# An antibody against an arginine-bearing helix of a DUF2853 protein

The most distinctive residue of this site on the DUF2853 family protein was an arginine at the end of a helix, contacted by both chains of the starting antibody Fv. Nothing here was measured in a lab: the structures and the effect of every substitution were computed.

Target: MSVNYADDIKRYQPNVDDKVVAAIVKHLGIALRSADASLVSCSSKDELATVRESWLKKKLGLTDDDAKLDKVIADVCTTMKAETRKSRVTFYYLIAEKTGKLASLAGA

Starting Fv: VH: QITLKESGPTLVKPTQTLTLTCTVSGFSLTESEVHWIRQPPGKALEWLGVIDYNDDKAYNAAFMSRLTITKDNSKNQVVLTMNNMDPVDTATYYCARIETVYSPNDYWGQGTLVTVSS VL: DIQMTQSPSSLSASVGDRVTITCKASQDVDDDLAWYQQKPGKAPKLLIYDASSRFTGVPDRFSGSGYGTDFTFTISSLQPEDIATYFCQQYDLLPETFGQGTKLEIK

The predicted pose of the binder on its target:
Amino acid sequence: MSVNYADDIKRYQPNVDDKVVAAIVKHLGIALRSADASLVSCSSKDELATVRESWLKKKLGLTDDDAKLDKVIADVCTTMKAETRKSRVTFYYLIAEKTGKLASLAGA
Amino acid sequence: QITLKESGPTLVKPTQTLTLTCTVSGFSLTESEVHWIRQPPGKALEWLGVIDYNDDKAYNAAFMSRLTITKDNSKNQVVLTMNNMDPVDTATYYCARIETVYSPNDYWGQGTLVTVSS
Amino acid sequence: DIQMTQSPSSLSASVGDRVTITCKASQDVDDDLAWYQQKPGKAPKLLIYDASSRFTGVPDRFSGSGYGTDFTFTISSLQPEDIATYFCQQYDLLPETFGQGTKLEIK
Repeated sequence: MSVNYADDIKRYQPNVDDKVVAAIVKHLGIALRSADASLVSCSSKDELATVRESWLKKKLGLTDDDAKLDKVIADVCTTMKAETRKSRVTFYYLIAEKTGKLASLAGA
Repeated sequence: QITLKESGPTLVKPTQTLTLTCTVSGFSLTESEVHWIRQPPGKALEWLGVIDYNDDKAYNAAFMSRLTITKDNSKNQVVLTMNNMDPVDTATYYCARIETVYSPNDYWGQGTLVTVSS
Repeated sequence: DIQMTQSPSSLSASVGDRVTITCKASQDVDDDLAWYQQKPGKAPKLLIYDASSRFTGVPDRFSGSGYGTDFTFTISSLQPEDIATYFCQQYDLLPETFGQGTKLEIK
């Protein structure tokens, strides 16, 4: 059981919405059961492009151009720079927070 | 009630391609994962692969060059295709459901024995 | 891949006995551990999930415990209908991996 996702997020945001965590876990699906795919590499352009296309555009419904969305992703990379092993759930949560999408995920 | 049922050929010749269909009822393929698992006679279960509610797939590395899993949500069907069958692939093949991430295989089909022989 | 080592491989016990089977994972799987019952010619039947939670309709003589790498499955009072092979399975990481099973017989 991966109950520790909320604990990891709390290092950045003390008031974690468990419904948002559940929505992210559902979105990521079987990737969370892969040791490599459950983490995000901020040095991988291909991986960050996947985050932009699948999470920001498709799931969160953001319509901004790629440069603006890449800036959001880069800002979250900076926020998490102290962590060498960046949890994908935390990464996605912080993106949703920064883009104002937490409430819609909690209601979905 | 939740059911899964495997269908397809029970006898396949070496080098041929196996195609099995898992027909599900009582749940939606847009809400659950379907896993394929096989059991050679008298041996342990072997996980083959999964297709999830996002159409994402994962395959056991030992079989991934020969496996394809697809689904049709409107027909409630998940299809396993396994190329280049060999007598060592003789097994009972099961499809099973996982409701959510980090859940066990809670419902299984009855299984279908596939014999690979000349 | 996470290897699941199960013991014993076979077990003979009398009706009413307490039966214990163990399963060891080659790495930490938290509580993502299930126990199944399989009778000859039948599909596996889920008994225990999350190491210790009983699946719907499973009698309370079946129980599980453990966390991390060491897990135990217990039948508190063996019944004649419990003749089966029992095996563990981890679902923490893909590929899912299964123990080889314990064949349980009644004397």

Numbering runs sequentially along each chain. Antibody residues are marked heavy-chain or light-chain, and the others belong to the target.

That arginine, Arg33, began in a salt bridge with heavy-chain Glu33 and lay against light-chain Leu93 and Leu94. CDR-H2 covered Lys26, His27 and Ile30, while CDR-H3 reached Tyr5, Val25, Gly29 and Leu32.

## Either side of Arg33

The first candidate combined heavy-chain Tyr102Leu with light-chain Asp32Ile. The tyrosine had rested on Tyr5, Leu32 and Arg33, hydrogen bonding to Tyr5 and the Leu32 backbone; the aspartate had grazed Met1. Engineered into the starting Fv, the pair preserved predicted binding and was not kept. The leucine met Met1, Tyr5 and Arg33, suggesting that nonpolar contact could stand in for those hydrogen bonds.

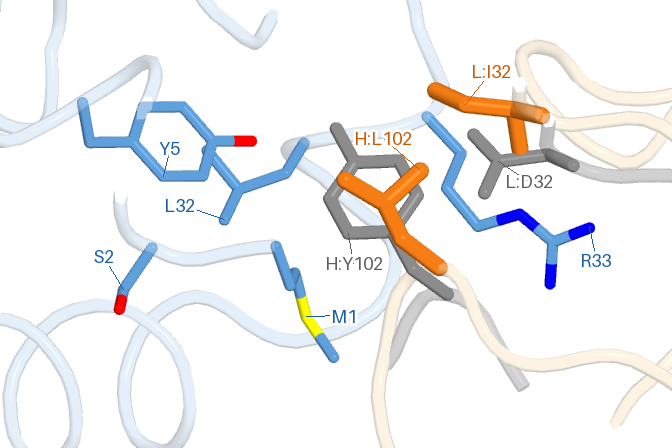
Heavy-chain Tyr102Leu and light-chain Asp32Ile, with old side chains gray, new ones orange, and target residues including Met1, Tyr5 and Arg33 blue. Dashes in these pictures mark polar contacts in a single prediction; only those that persist from model to model count as bonds in the text.

Light-chain Asp92Leu/Glu96Asp replaced two acids that had only brushed Arg33. Under these substitutions, predicted affinity moved upward, and this became the working design. Light-chain Asp96 took over the Arg33 salt bridge from heavy-chain Glu33, and the backbones of light-chain Tyr91 and Leu92 hydrogen bonded to the arginine. The shorter acid may have seated it better against CDR-L3, though neither change was tested alone.

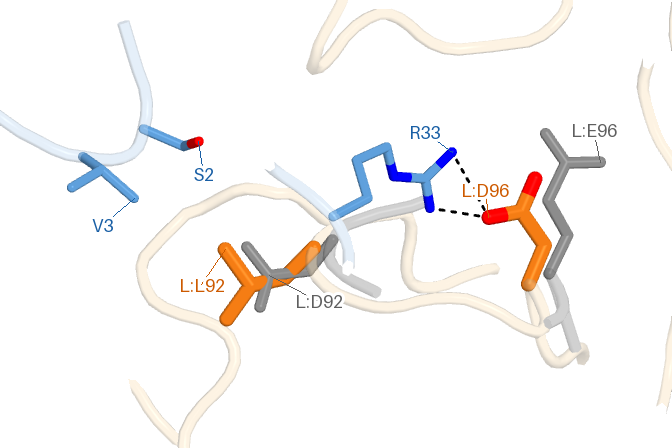
Light-chain Asp92Leu/Glu96Asp with Ser2, Val3 and Arg33.

## The heavy-chain loops along the helix

Next came heavy-chain Asp52Glu/Tyr53Glu with light-chain Asp30Gly. The heavy-chain residues had lain against Ile30 and Lys26 respectively, bonding to their backbones; the light-chain aspartate had skimmed Ser2 and Val3. Modelled binding worsened sharply. Heavy-chain Glu52 still held Ile30, but heavy-chain Glu53 found no partner, and heavy-chain Asn54 lost its bond to the His27 backbone. The loop probably needed a close fit more than extra charge near the lysine.

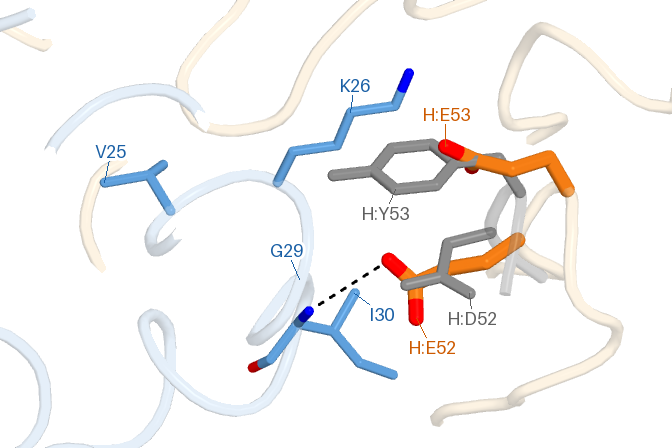
Heavy-chain Asp52Glu/Tyr53Glu with Lys26, Gly29 and Ile30.

Heavy-chain Tyr53Trp/Thr100Glu/Tyr102Phe changed the tyrosines on Lys26 and Tyr5, plus a threonine with no lasting contact. Built into the working design, the set tightened predicted binding and was carried forward. The tryptophan kept the Lys26 backbone bond and also covered Gly29, the phenylalanine nestled among Met1, Tyr5, Leu32 and Arg33, and the glutamate stayed free. Broader nonpolar contact was a plausible cause, but no single substitution could take the credit.

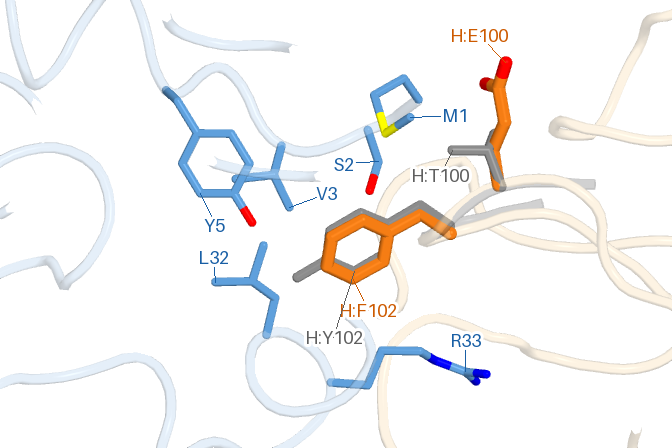
Heavy-chain Thr100Glu/Tyr102Phe with Met1, Tyr5, Leu32 and Arg33.

Heavy-chain Val50Phe/Asp52Thr/Val101Met altered two residues on Ile30 and the valine touching Val25, Gly29 and Arg33. Computed affinity moved far downward. The complex could not be placed reliably, leaving no contacts to read. Larger side chains in place of both valines may have crowded the helix.

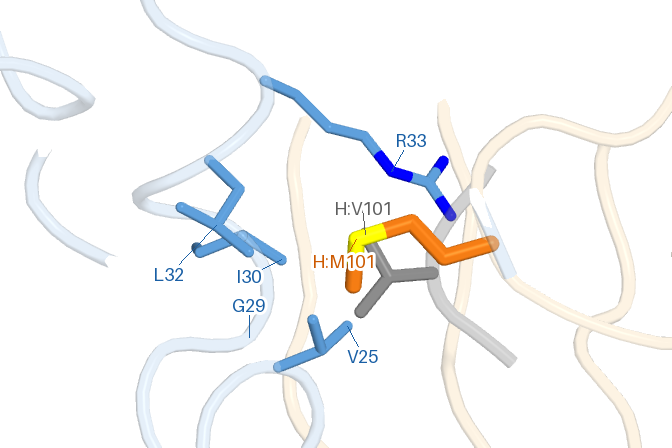
Heavy-chain Val101Met with Val25, Gly29 and Arg33.

## Where CDR-H3 meets CDR-L3

Heavy-chain Glu99Leu/Phe102Tyr came with light-chain Leu92Phe. The glutamate had grazed Lys26, the phenylalanine had occupied the Tyr5 patch, and the leucine had lightly touched Ser2, Val3 and Arg33. Predicted binding worsened. The restored tyrosine now lay on Ala22 and Val25, indicating a shifted pose. Since tyrosine had fitted the Tyr5 patch earlier, its new surroundings were the likelier cause.

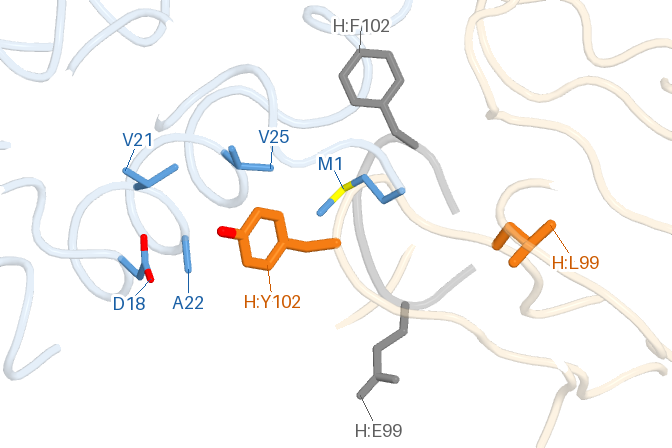
Heavy-chain Glu99Leu/Phe102Tyr with Val21, Ala22 and Val25, the previous binder superimposed on the new pose.

Light-chain Leu92His/Leu93Lys/Leu94His replaced the leucines beside Arg33, the last of which had bonded to it backbone to backbone. In the working design, this greatly loosened predicted binding, and no dependable arrangement emerged. Polar side chains, one positively charged, probably made poor neighbours for the arginine.

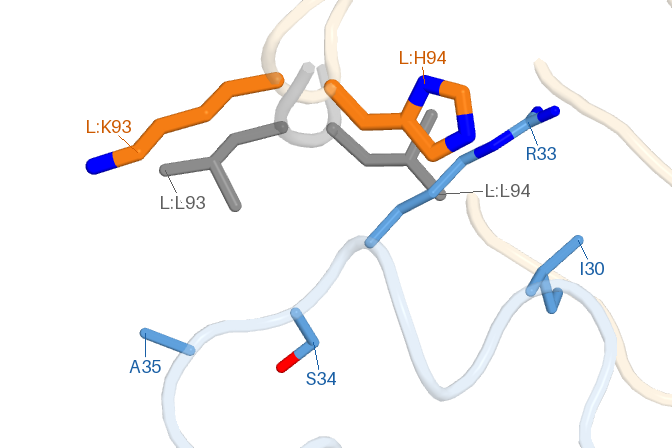
Light-chain Leu93Lys/Leu94His with Arg33, Ser34 and Ala35.

## Around Lys26 and Ile30

Heavy-chain Glu31Tyr/Glu33Ile/Lys57Leu removed three charges. The first residue had bonded to Lys26 through its backbone, the second had leaned on Ile30, and the third had scarcely reached it. Expected affinity did not move, and the working design stayed. The isoleucine kept the Ile30 contact while the tyrosine only skimmed Lys26; new hydrogen bonds elsewhere, to Arg33 and Ser2, may have compensated.

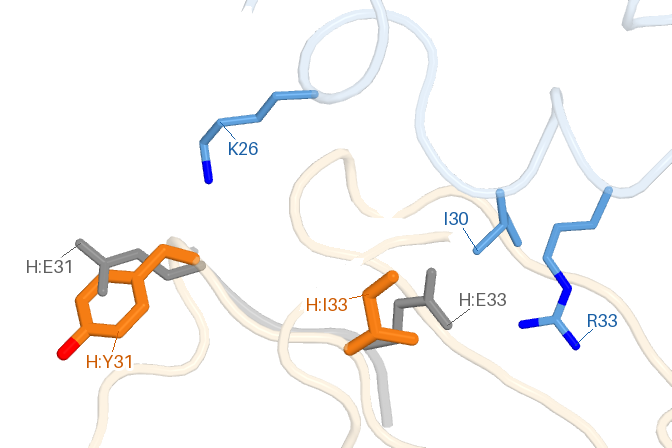
Heavy-chain Glu31Tyr/Glu33Ile with Lys26, Ile30 and Arg33.

Heavy-chain Trp53Tyr with light-chain Asp32His exchanged the ring over Lys26 and Gly29 and an aspartate bonded to Ser2. Modelled binding held, and neither was adopted. The tyrosine retained Lys26 but not Gly29, and the histidine had no stable partner. Either ring apparently served, so covering Gly29 was unlikely to explain the earlier gain alone.

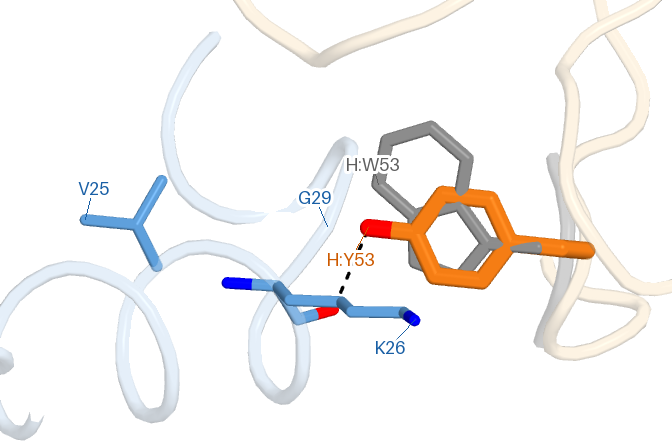
Heavy-chain Trp53Tyr with Val25, Lys26 and Gly29.

Heavy-chain Asp52Glu with light-chain Leu93Ile changed residues resting on Ile30 and Arg33 respectively. Introduced together, they loosened predicted binding severely. The glutamate kept Ile30 and reached Gly29, but heavy-chain Trp53 left Gly29 and heavy-chain Asn54 again lost His27. The isoleucine hardly met Arg33. An extra methylene may have displaced CDR-H2, though the isoleucine's branching could also have mattered.

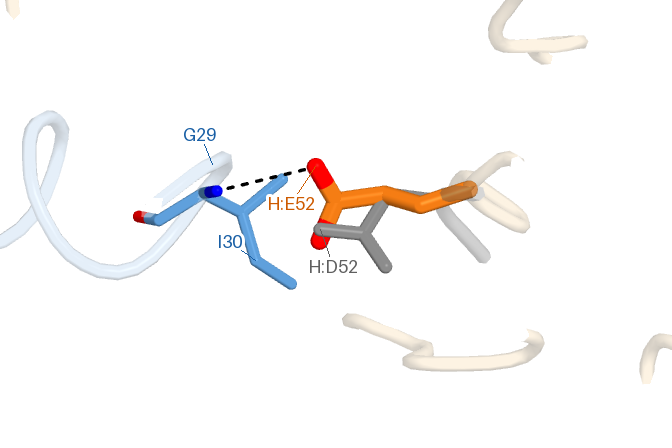
Heavy-chain Asp52Glu with Gly29 and Ile30.

## The target's N-terminus and the loop supports

Light-chain Asp32Arg/Asp50Val replaced acids hydrogen bonded to Ser2 and the Met1 backbone. Under this pair, computed affinity stayed level, and it was set aside. The new arginine brushed Val3 and the valine made no steady contact, so those bonds seemed dispensable.

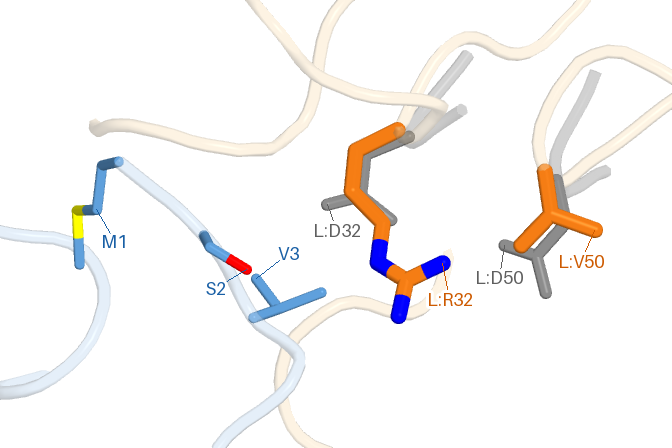
Light-chain Asp32Arg/Asp50Val with Met1, Ser2 and Val3.

Heavy-chain Ser32Asn/Ile98Val came with light-chain Val29Ile. Of the old residues, only the isoleucine had even grazed the target, at Arg33. Predicted binding improved, and all three entered the working design. None of the new residues made lasting contact, although heavy-chain Glu31 gained a salt bridge to Lys26. Their own contacts did not explain the result; they may have adjusted the loops from behind.

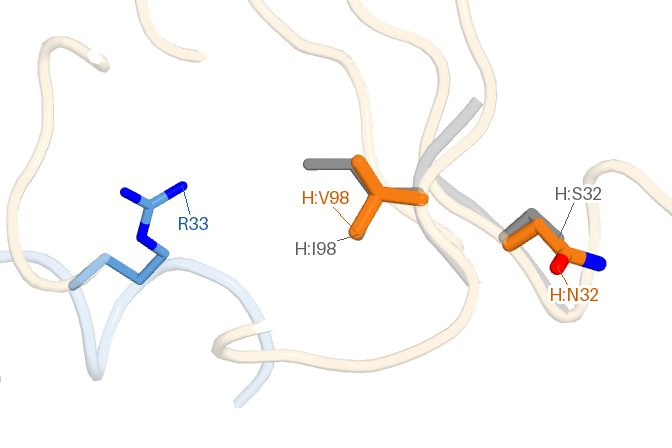
Heavy-chain Ser32Asn/Ile98Val with Arg33.

## The nonpolar flanks of Arg33

Light-chain Leu92Trp/Leu93Tyr replaced one leucine whose backbone bonded to Arg33 and another that lay against it. Engineered in, the rings loosened modelled binding. The tyrosine spread over Arg33, Ser34 and Ala35, but the tryptophan lacked the backbone bond, and heavy-chain Phe102 lost Tyr5. The added bulk probably disturbed the seating.

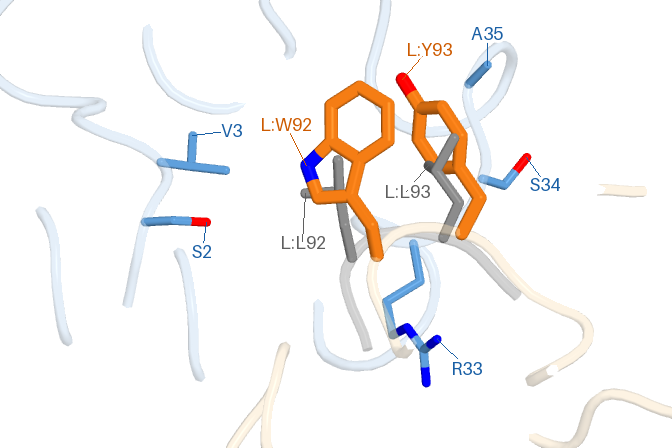
Light-chain Leu92Trp/Leu93Tyr with Arg33, Ser34 and Ala35.

Heavy-chain Trp53Met/Val101Gln with light-chain Leu93Gln changed the ring on Lys26, the valine spanning Val25, Gly29 and Arg33, and a leucine on Arg33. Predicted affinity fell steeply. The methionine lost steady contact, the heavy-chain glutamine held only Gly29, with a bond to its backbone, and the light-chain glutamine merely skimmed Arg33 and Ala35. New hydrogen bonds apparently could not repay the lost nonpolar contact.

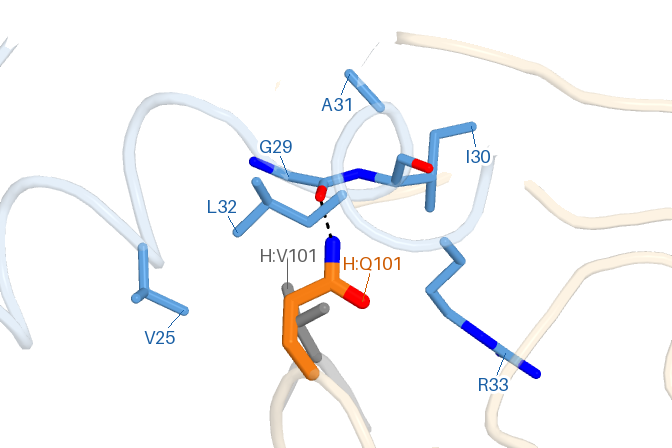
Heavy-chain Val101Gln with Val25, Gly29 and Arg33.

## The antibody's acidic rim

Heavy-chain Glu31Asp with light-chain Asp50Ile shortened the acid paired with Lys26 and removed one just touching Met1. Computed binding held, leaving the working design unchanged. The salt bridge and the Met1 contact disappeared while the backbone bond to Lys26 survived, suggesting that the bridge contributed little.

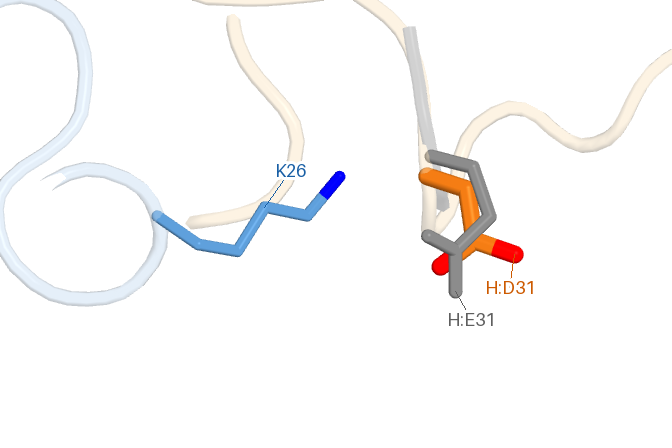
Heavy-chain Glu31Asp with Lys26.

Light-chain Asp32Ser/Asp50Asn neutralized the acids bonded to Ser2 and brushing Met1. Placed in the working design, the pair preserved predicted binding and was not retained. The serine released Ser2, while the asparagine settled against Met1 and bonded to its backbone. This edge again appeared tolerant.

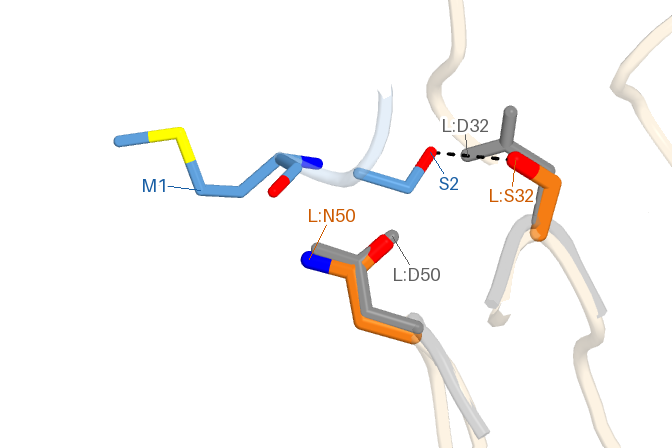
Light-chain Asp32Ser/Asp50Asn with Met1 and Ser2.

## The whole interface

The best design carried heavy-chain Ser32Asn/Tyr53Trp/Ile98Val/Thr100Glu/Tyr102Phe and light-chain Val29Ile/Asp92Leu/Glu96Asp. It was predicted to bind far better than the start, with a confidently modelled interface.

Final Fv: VH: QITLKESGPTLVKPTQTLTLTCTVSGFSLTENEVHWIRQPPGKALEWLGVIDWNDDKAYNAAFMSRLTITKDNSKNQVVLTMNNMDPVDTATYYCARVEEVFSPNDYWGQGTLVTVSS VL: DIQMTQSPSSLSASVGDRVTITCKASQDIDDDLAWYQQKPGKAPKLLIYDASSRFTGVPDRFSGSGYGTDFTFTISSLQPEDIATYFCQQYLLLPDTFGQGTKLEIK

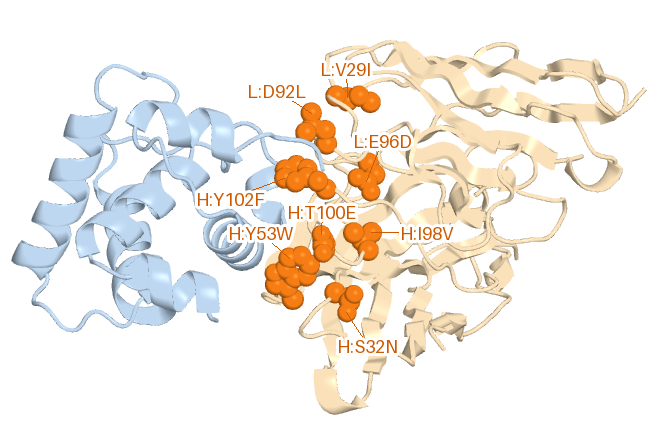
The final complex, with the target pale blue, the binder pale orange, and side chains differing from the start as orange spheres.

The predictions favored enclosing Arg33 with a short acid at light-chain 96, leucines at light-chain 92 to 94, and hydrogen bonds from that loop's backbone. Along the helix they favored heavy-chain Asp52 on Ile30, heavy-chain Asn54 bonded to His27, tryptophan or tyrosine at heavy-chain 53 over Lys26, and compact, nonpolar heavy-chain Val101. The Tyr5 patch suited a sizeable hydrophobic residue at heavy-chain 102, phenylalanine in the best design. Heavy-chain 31 and light-chain 32 and 50 tolerated varied chemistry.

Because substitutions came in groups, the warnings are inferences. The predictions disfavored lengthening heavy-chain Asp52, removing the ring at heavy-chain 53, enlarging heavy-chain Val101, and trading the CDR-L3 leucines for aromatic, beta-branched, polar or positively charged residues beside Arg33.